Editing a nanobody against a Campylobacterales peptidase C-terminal domain protein

The surface this nanobody covered was mostly a face of beta strands, with aromatic and aliphatic side chains lying among small and polar ones, and a few charged residues in neighbouring loops. It belongs to a peptidase C-terminal archaeal/bacterial domain-containing protein from a Campylobacterales bacterium, and the sequence used may be just one domain of it. All structures and binding effects described here came from structure prediction, not from laboratory measurement.

Target sequence: MRNLKQAGYNYMSTRGTLLKRGHYKTFKVFFYKGNSYAIFGTGDKSVKDLDVQVYDKDWNVVAEDYANSGPIYAVQVSPEQTGVFYVRTSMYDGKGYFFQTIGWK

Starting nanobody (VHH): EVQLVESGGGLVQTGGSLRLSCTASGSGFGILFGGWYRQVPGTQYELVAGIFLGVLILYEDSVKGRFTISRDNAKNTLYLQMNSLKPEDTGMYYCAGVFGSTLKASWGQGTQVTVSS

Here is the predicted structure of the unmutated complex.
């Protein structure tokens, strides 16, 4: 796991999913207060514009990507409380398979 | 702010090889994500190859077995070794990355790869 320490982050998870334009997939994750989580990803050549948002347990948006509309997404969240969060990925344009990696520090 | 500088593009005949390099400047941080994208005339950006935190390497199907992505963490450099090149590989190749210092996508300005018949 030596590569997981690059840029100071520890590996948490990688997930992939298939989406059509206008659809979204939400992953339930457990985050700990005191950690900073990076959520980043990209897709195959058919994926043109993905949006990523992170919600707390009450479905308030606590982070969303500021990347340009394009195939690469990155967002950071520093949870105010330990507990359940939701990572929602939406296919704004395109379709296809994408990978999403979460790291923490 | 991280800046990416690509090099290694050029004109090559079918069956030839090129090695692209992309060096990140500004920070001594490693790369959370590093990838090569290409834009074939008349198309959008397409992921050619990517490395996620050293855990997952992805290749576009048409380049599997011919292209190899790698990185040198000490030099903050991402490489794309392109072998057995075909005219269909012609395009502008861009390096892109997500860095721990910014957590934003950074893009290079691109390097042209032209494969003649």
């Amino acid at each position: 796991m030596r590569n997981l320490k690059q840029a100071g982050y520890n590996y948490m998870s990688t997930r992939g999913t298939l989406l059509k334009r206008g659809h979204y997939k939400t992953f339930k994750v457990f985050f700990y207060k005191g950690n900073s989580y990076a959520i980043f990803g990209t897709g195959d050549k058919s994926v043109k514009d993905l949006d990523v948002q992170v919600y707390d347990k009450d479905w308030n948006v606590v982070a969303e990507d500021y990347a340009n509309s394009g195939p690469i997404y990155a967002v950071q969240v520093s949870p105010e409380q330990t507990g359940v969060f939701y990572v929602r990925t939406s296919m704004y344009d395109g379709k296809g398979y994408f990978f999403q990696t979460i790291g923490w520090k | 702010e991280v800046q990416l500088v690509e090099s290694g593009g050029g004109l090559v005949q079918t069956g030839g090889s090129l090695r692209l390099s992309c060096t990140a400047s500004g920070s001594g941080f490693g790369i959370l994500f590093g990838g090569w994208y290409r834009q074939v005339p008349g198309t959008q950006y397409e992921l050619v190859a990517g490395i996620f935190l050293g855990v997952l390497i992805l290749y576009e199907d048409s380049v599997k077995g011919r292209f190899t992505i790698s990185r040198d963490n000490a030099k903050n450099t991402l490489y794309l070794q392109m072998n057995s090149l075909k005219p269909e590989d012609t395009g502008m190749y861009y390096c892109a990355g997500v860095f721990g210092s910014t957590l934003k996508a950074s893009w290079g300005q691109g390097t042209q790869v032209t494969v003649s018949s």

Residues are numbered sequentially along each chain, not by an antibody scheme. In the starting model, binder L32 and F33 in CDR1 and F52 in CDR2 gathered around target F40. Other CDR2 residues covered target L4, Y11 and F99, while CDR3 reached target A38, I72 and Q76. The framework also took part, with binder Y37 hydrogen bonding to target T42 and binder E60 forming a salt bridge with target K45. A script chose the edits and applied each trial to the best design so far, which I call the parent sequence.

Due to F33→Y in CDR1, the predicted interaction was reinforced in the first trial. The tyrosine lay against target F40, T42 and I72, just as the phenylalanine had, and binder Y37 lost its contact with target P71. Tyrosine keeps the aromatic ring and adds a hydroxyl, but no new hydrogen bond to the target appeared, so the contacts did not explain the gain. The edit was carried forward.

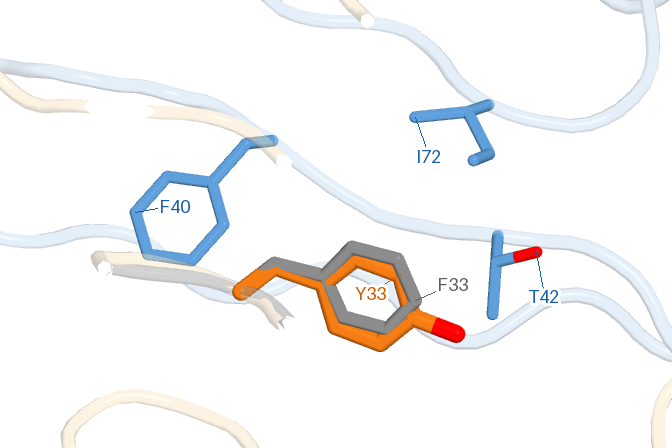
F33→Y beside target F40, T42 and I72, with the old side chain in gray, the new one in orange and target residues in blue. Dashes in these pictures mark polar contacts in a single prediction; the description keeps to bonds found in a majority of the models.

Y33→F + L103→T, compared with the parent sequence, was predicted to reduce affinity greatly. Binder position 33 kept its neighbours. In CDR3, L103 had rested on target Q76, whereas threonine touched target A74 and made a backbone hydrogen bond to target N68. Undoing the previous gain probably cost something, and a shorter, more polar residue at 103 may have added to it, although that edit was never tried alone. Both were discarded.

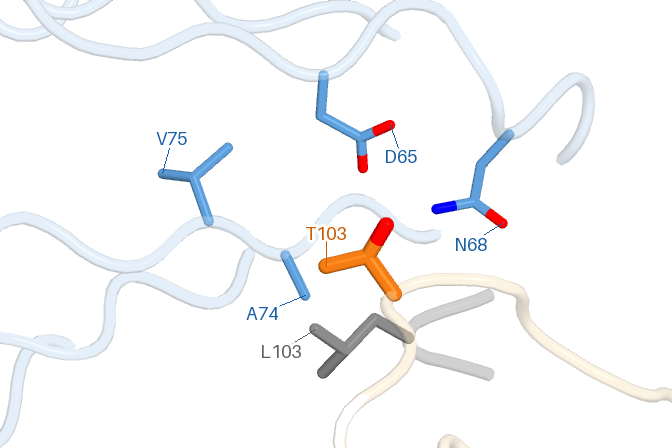
L103→T with target D65, N68, A74 and V75, the old binder overlaid on the new pose.

The predicted binding verdict on F52→M + L103→I was an improvement. In CDR2, methionine kept the contacts with target F40 and T101 and exchanged G41 for F99. In CDR3, where leucine had touched only target Q76, isoleucine also reached Y9, A38, A74 and V75. Elsewhere, binder Y37, L56 and V98 picked up target P71, F99 and F40 respectively, and binder L56 left target T14. A flexible methionine and a beta-branched isoleucine may have fitted this largely hydrophobic face more closely, but neither could be credited separately. Both joined Y33 in the parent sequence.

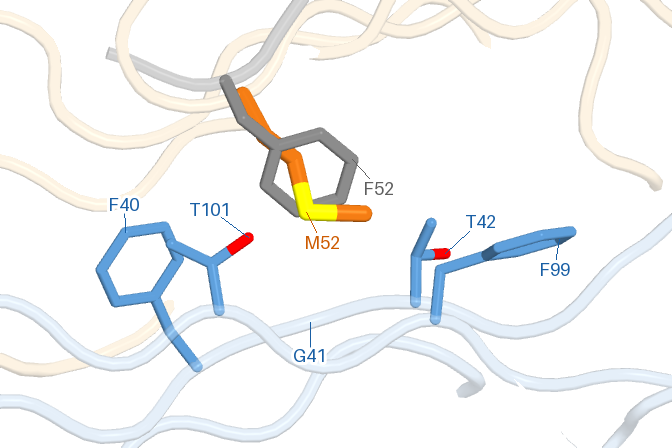
F52→M among target F40, G41, T42, F99 and T101.

When Y33→F was introduced alone into the new parent sequence, predicted binding declined. Either ring touched target F40, T42 and I72, although with phenylalanine binder M52 lost target F99. This repeated the preference for tyrosine in a second background, while leaving the role of the hydroxyl unclear. Y33 stayed.

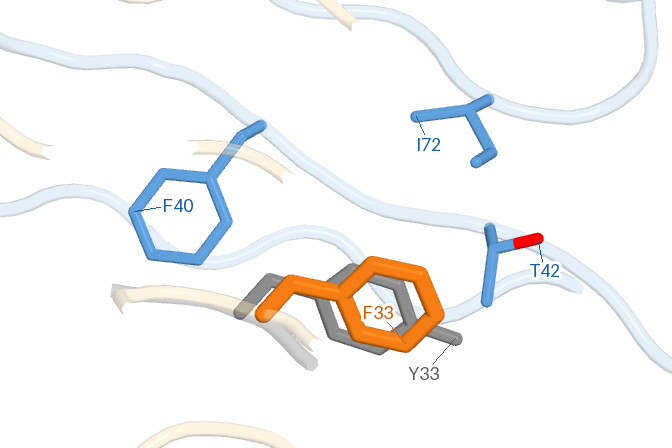
Y33→F next to target F40, T42 and I72.

Due to Y33→Q, the modelled interaction was severely undermined. Tyrosine had spanned target F40, T42 and I72, but the glutamine variant could not be placed reliably, leaving no new contacts to compare. My inference is that a polar amide could not replace a broad ring against those side chains. The edit was dropped.

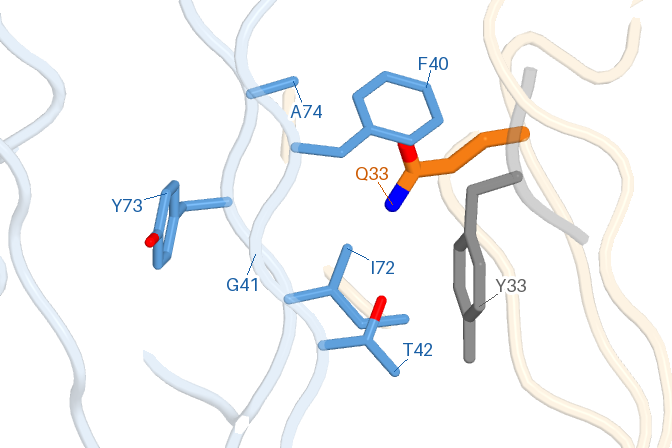
Y33→Q with nearby target residues including F40, T42, I72 and A74.

V98→I + A105→F, both in CDR3, was predicted to leave affinity far below that of the parent sequence. Binder position 98 still touched target F40 and A74, and position 105 still touched target I72, so the added bulk found no new partners. Meanwhile binder Y33, L47 and L56 lost target I72, D44 and F99 respectively. One or both larger side chains may have crowded the interface and shifted the binder. Neither was kept.

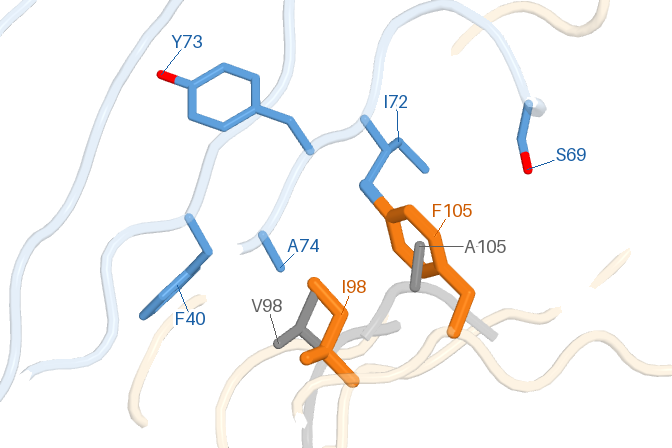
V98→I + A105→F with target F40, S69, I72, Y73 and A74.

For A96→D at the base of CDR3, the computed verdict was much worse binding. Alanine had only grazed target I72, and the aspartate variant gave no dependable binding geometry. A charge is costly to bury beside a hydrophobic side chain, and it could also have disturbed the loop, but there were no contacts to test either idea against. A96 was retained.

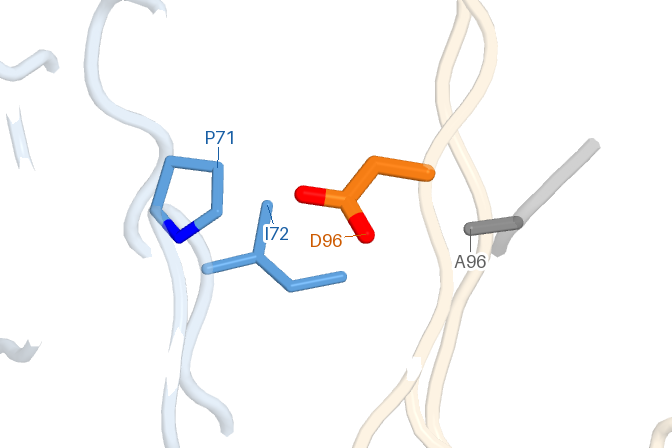
A96→D near target P71 and I72.

When L32→P was introduced into CDR1 of the parent sequence, predicted binding fell. Proline touched target Y9 and F40 as leucine had, so the contacts offered no explanation. Its shorter reach or its constraint on the loop backbone may have been responsible. Leucine stayed.

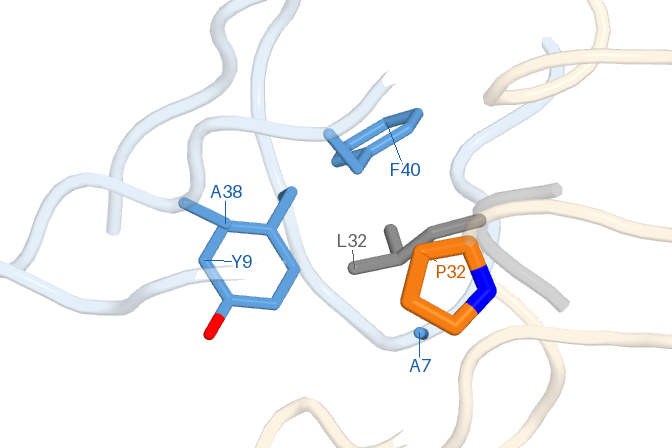
L32→P with target A7, Y9, A38 and F40.

Due to L32→W + G100→Q, the predicted interaction was greatly weakened. Tryptophan kept leucine's contacts with target Y9 and F40, added A38 and formed a hydrogen bond to Y9. In CDR3, glycine had only skimmed target A7, Y9 and K105, while glutamine settled against Y9. Binder L56 lost target F99. Two enlarged residues meeting at one target tyrosine may have strained the fit, and the new hydrogen bond evidently did not compensate. The pair was rejected.

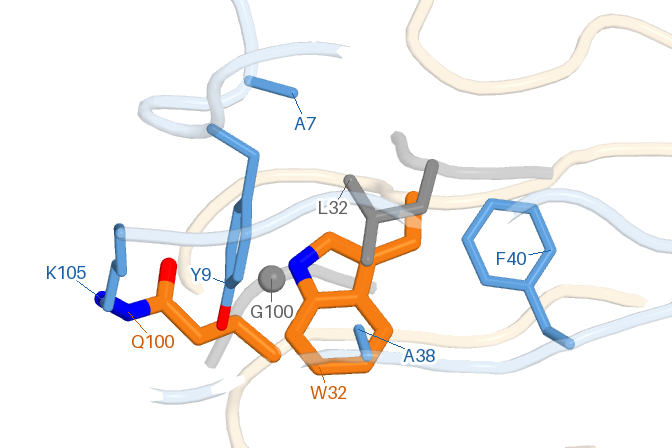
L32→W + G100→Q around target A7, Y9, A38, F40 and K105.

L53→F in CDR2, compared with the parent sequence, was predicted to enhance affinity. Leucine had touched target Y11, F40 and T101. Phenylalanine held on to these and extended to target L4, Q6, Y9 and N10. Binder L32 also gained target Q6, binder V55 gained target L4, and framework R71 formed a hydrogen bond to target Q6. There seems to have been room for a flat ring among the target's aromatic side chains, and filling it may have drawn the target's N-terminal stretch closer. F53 was carried forward with Y33, M52 and I103.

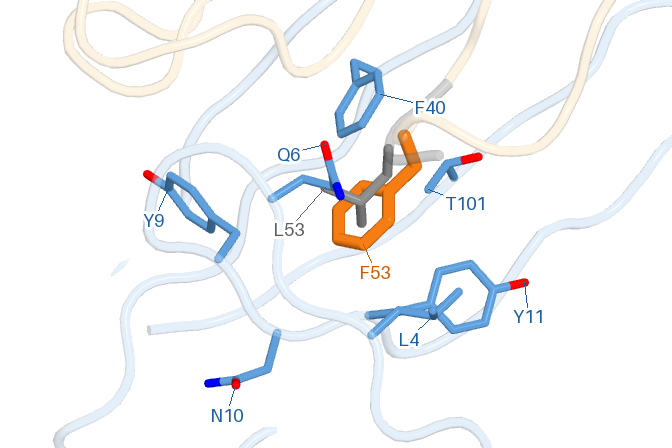
L53→F among target L4, Q6, Y9, N10, Y11, F40 and T101.

The verdict on L32→F in this updated binder was a large loss of predicted binding. Leucine now touched target Q6, A7, Y9 and F40. Phenylalanine traded A7 for A38, and binder M52 came away from target G41. The substitution that had helped at binder position 53 thus hurt at 32, perhaps because a rigid ring fitted poorly into space that leucine already filled. The edit was not kept.

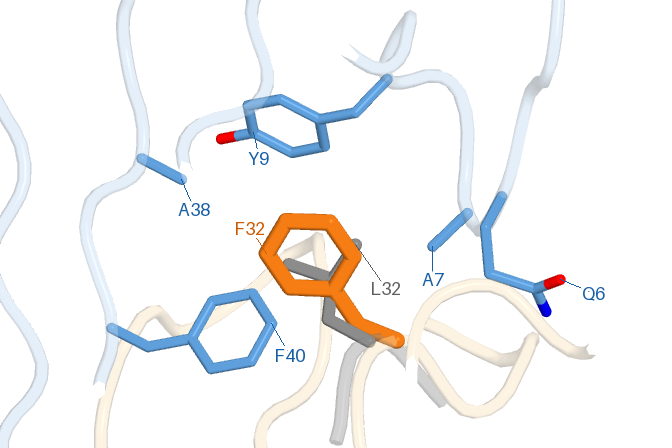
L32→F beside target Q6, A7, Y9, A38 and F40.

When L32→F + L58→I was introduced into the parent sequence, modelled binding declined steeply. This time phenylalanine kept target A7, Y9 and F40 but lost Q6, and binder M52 again lost target G41. In CDR2, position 58 lay on target F99 with either side chain. Since L32→F alone had caused a large drop, it was the likely culprit, and L58→I did not rescue it. Both were discarded.

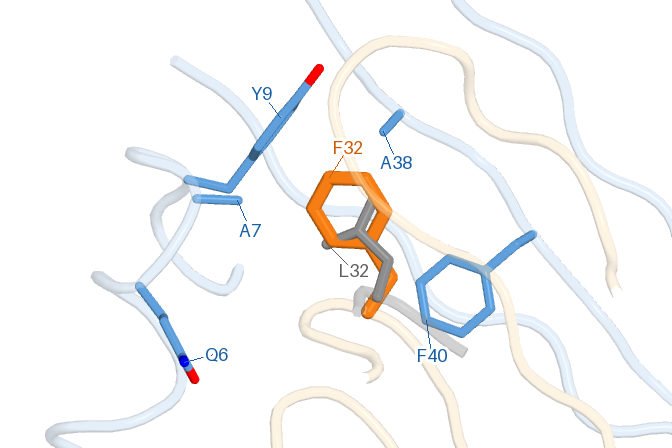
L32→F in the double variant, with target Q6, A7, Y9, A38 and F40.

Due to L32→P, now tried with F53 present, the computed interaction was badly undermined. Proline retained only target F40, giving up Q6, A7 and Y9. Binder F53 left target Q6 and picked up target I102 and G103, while binder L47 and M52 lost target D44 and G41 respectively. The penalty was larger than in the earlier proline trial, possibly because leucine now had more contacts to lose. The parent sequence stood.

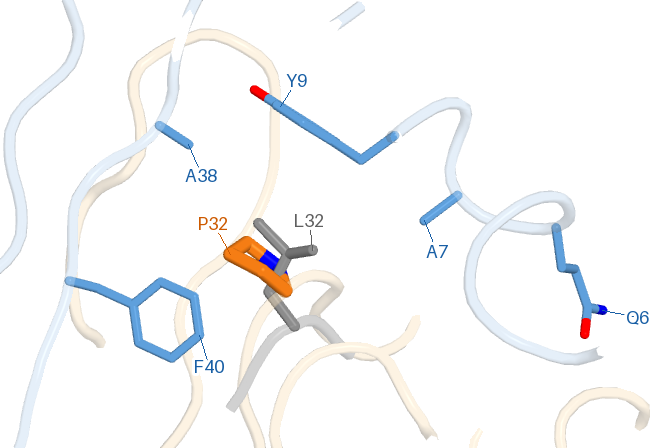
L32→P beside target Q6, A7, Y9, A38 and F40.

Y33→Q, compared with this parent sequence, was again predicted to reduce affinity sharply. In place of tyrosine's contacts with target F40, T42 and I72, the model offered no trustworthy arrangement of the complex. The wider reach of binder F53 apparently could not make up for losing the ring at 33, and tyrosine remained.

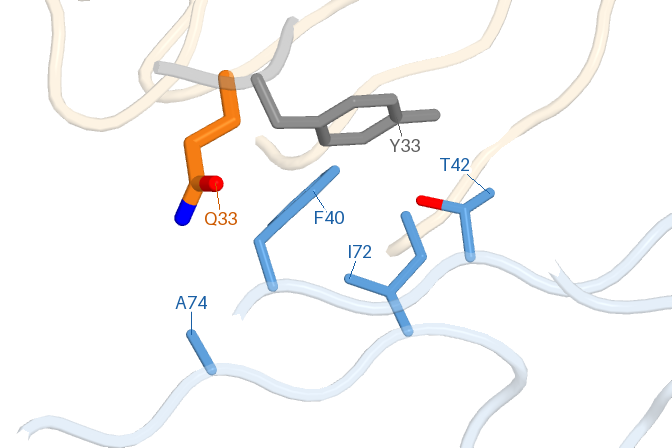
Y33→Q with target F40, T42, I72 and A74.

For K104→M in CDR3, the predicted binding verdict was roughly steady. Lysine and methionine each only brushed target A74. A hydrophobic replacement has little to offer where there is so little surface to bury, which may explain the indifference. The parent sequence kept K104.

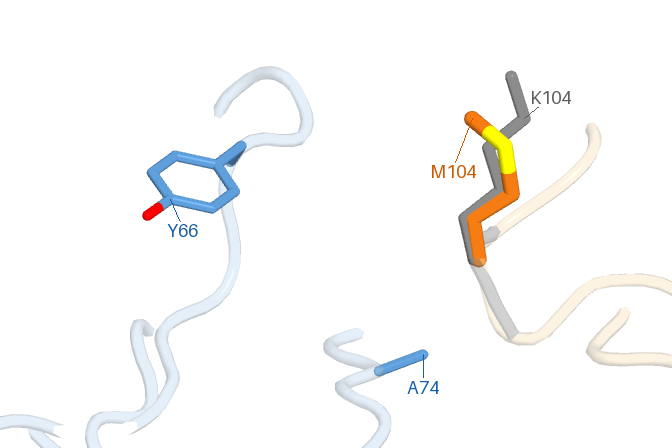
K104→M near target Y66 and A74.

When L32→Y + M52→Y was introduced into the parent sequence, predicted binding fell a long way. At binder position 32, tyrosine kept target Y9 and F40, gave up Q6 and A7, and added G8 and a hydrogen bond to the backbone of Y9. At binder position 52, tyrosine stayed on target F40 and T101 but lost methionine's contacts with G41 and F99. Binder Y37, F53 and V55 also came away from target P71, Q6 and L4 respectively. The extra bulk around target F40 may have displaced the binder. That would fit the other aromatic residues tried at 32, although the two edits could not be separated here. Neither was carried forward.

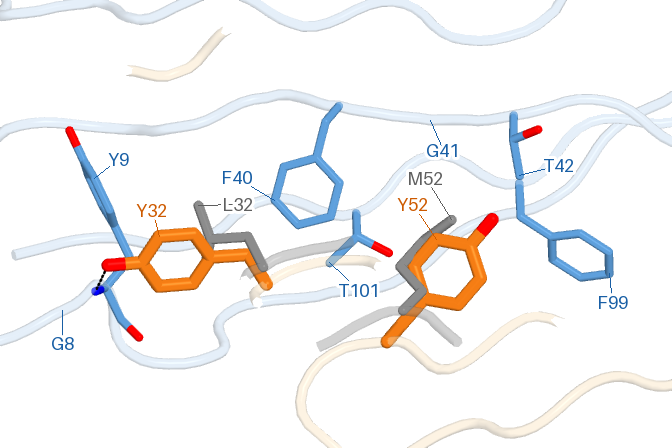
L32→Y + M52→Y with target G8, Y9, F40, G41, T42, F99 and T101.

With G100→V + I103→F in CDR3, the predicted interaction was about as strong as that of the parent sequence. Valine made firmer contact with target Y9 than glycine had. Phenylalanine kept target Y9, A38 and Q76 but lost A74 and V75. Elsewhere, binder I31 gained a backbone hydrogen bond to target Q6, binder K104 reached target A67, and binder V98 lost target F40. The gains and losses may have cancelled, and the pair was not adopted.

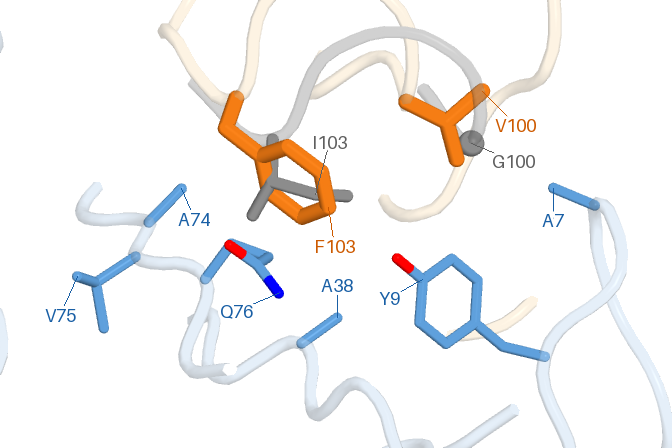
G100→V + I103→F with target A7, Y9, A38, A74, V75 and Q76.

The best design overall was therefore F33→Y + F52→M + L53→F + L103→I. It was predicted to bind far better than the starting nanobody, and its interface was modelled with confidence.

Final sequence: EVQLVESGGGLVQTGGSLRLSCTASGSGFGILYGGWYRQVPGTQYELVAGIMFGVLILYEDSVKGRFTISRDNAKNTLYLQMNSLKPEDTGMYYCAGVFGSTIKASWGQGTQVTVSS

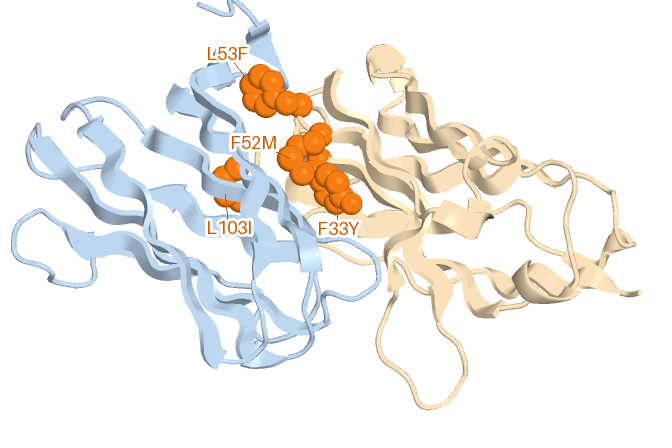
The whole final complex, with the target in pale blue, the binder in pale orange and the side chains that differ from the start as orange spheres.

Taken together, the predictions favored a binder that surrounds target F40 with closely fitting hydrophobic side chains and extends that cover to target Y9, Y11, I72 and F99. Binder position 33 called for an aromatic ring, with tyrosine ahead of phenylalanine, and position 53 did better with phenylalanine, which reached the target's N-terminal stretch. Leucine beat every alternative tried at binder position 32. Binder M52 and I103 were favored as a pair, the first lying over target F40, G41, F99 and T101 and the second over target Y9, A38 and A74 through Q76. In the final model, framework Y37, Q44, E60 and R71 supplied polar links to target T42, D93, K45 and Q6 respectively, though no trial tested their importance.

The predictions argued against proline or aromatic residues at binder position 32, glutamine at 33, aspartate at 96, and enlarging 98 and 105 together. Methionine at 104, and valine at 100 paired with phenylalanine at 103, were tolerated without clear benefit. Added bulk was favored where it reached new target surface while leaving the neighbouring contacts in place.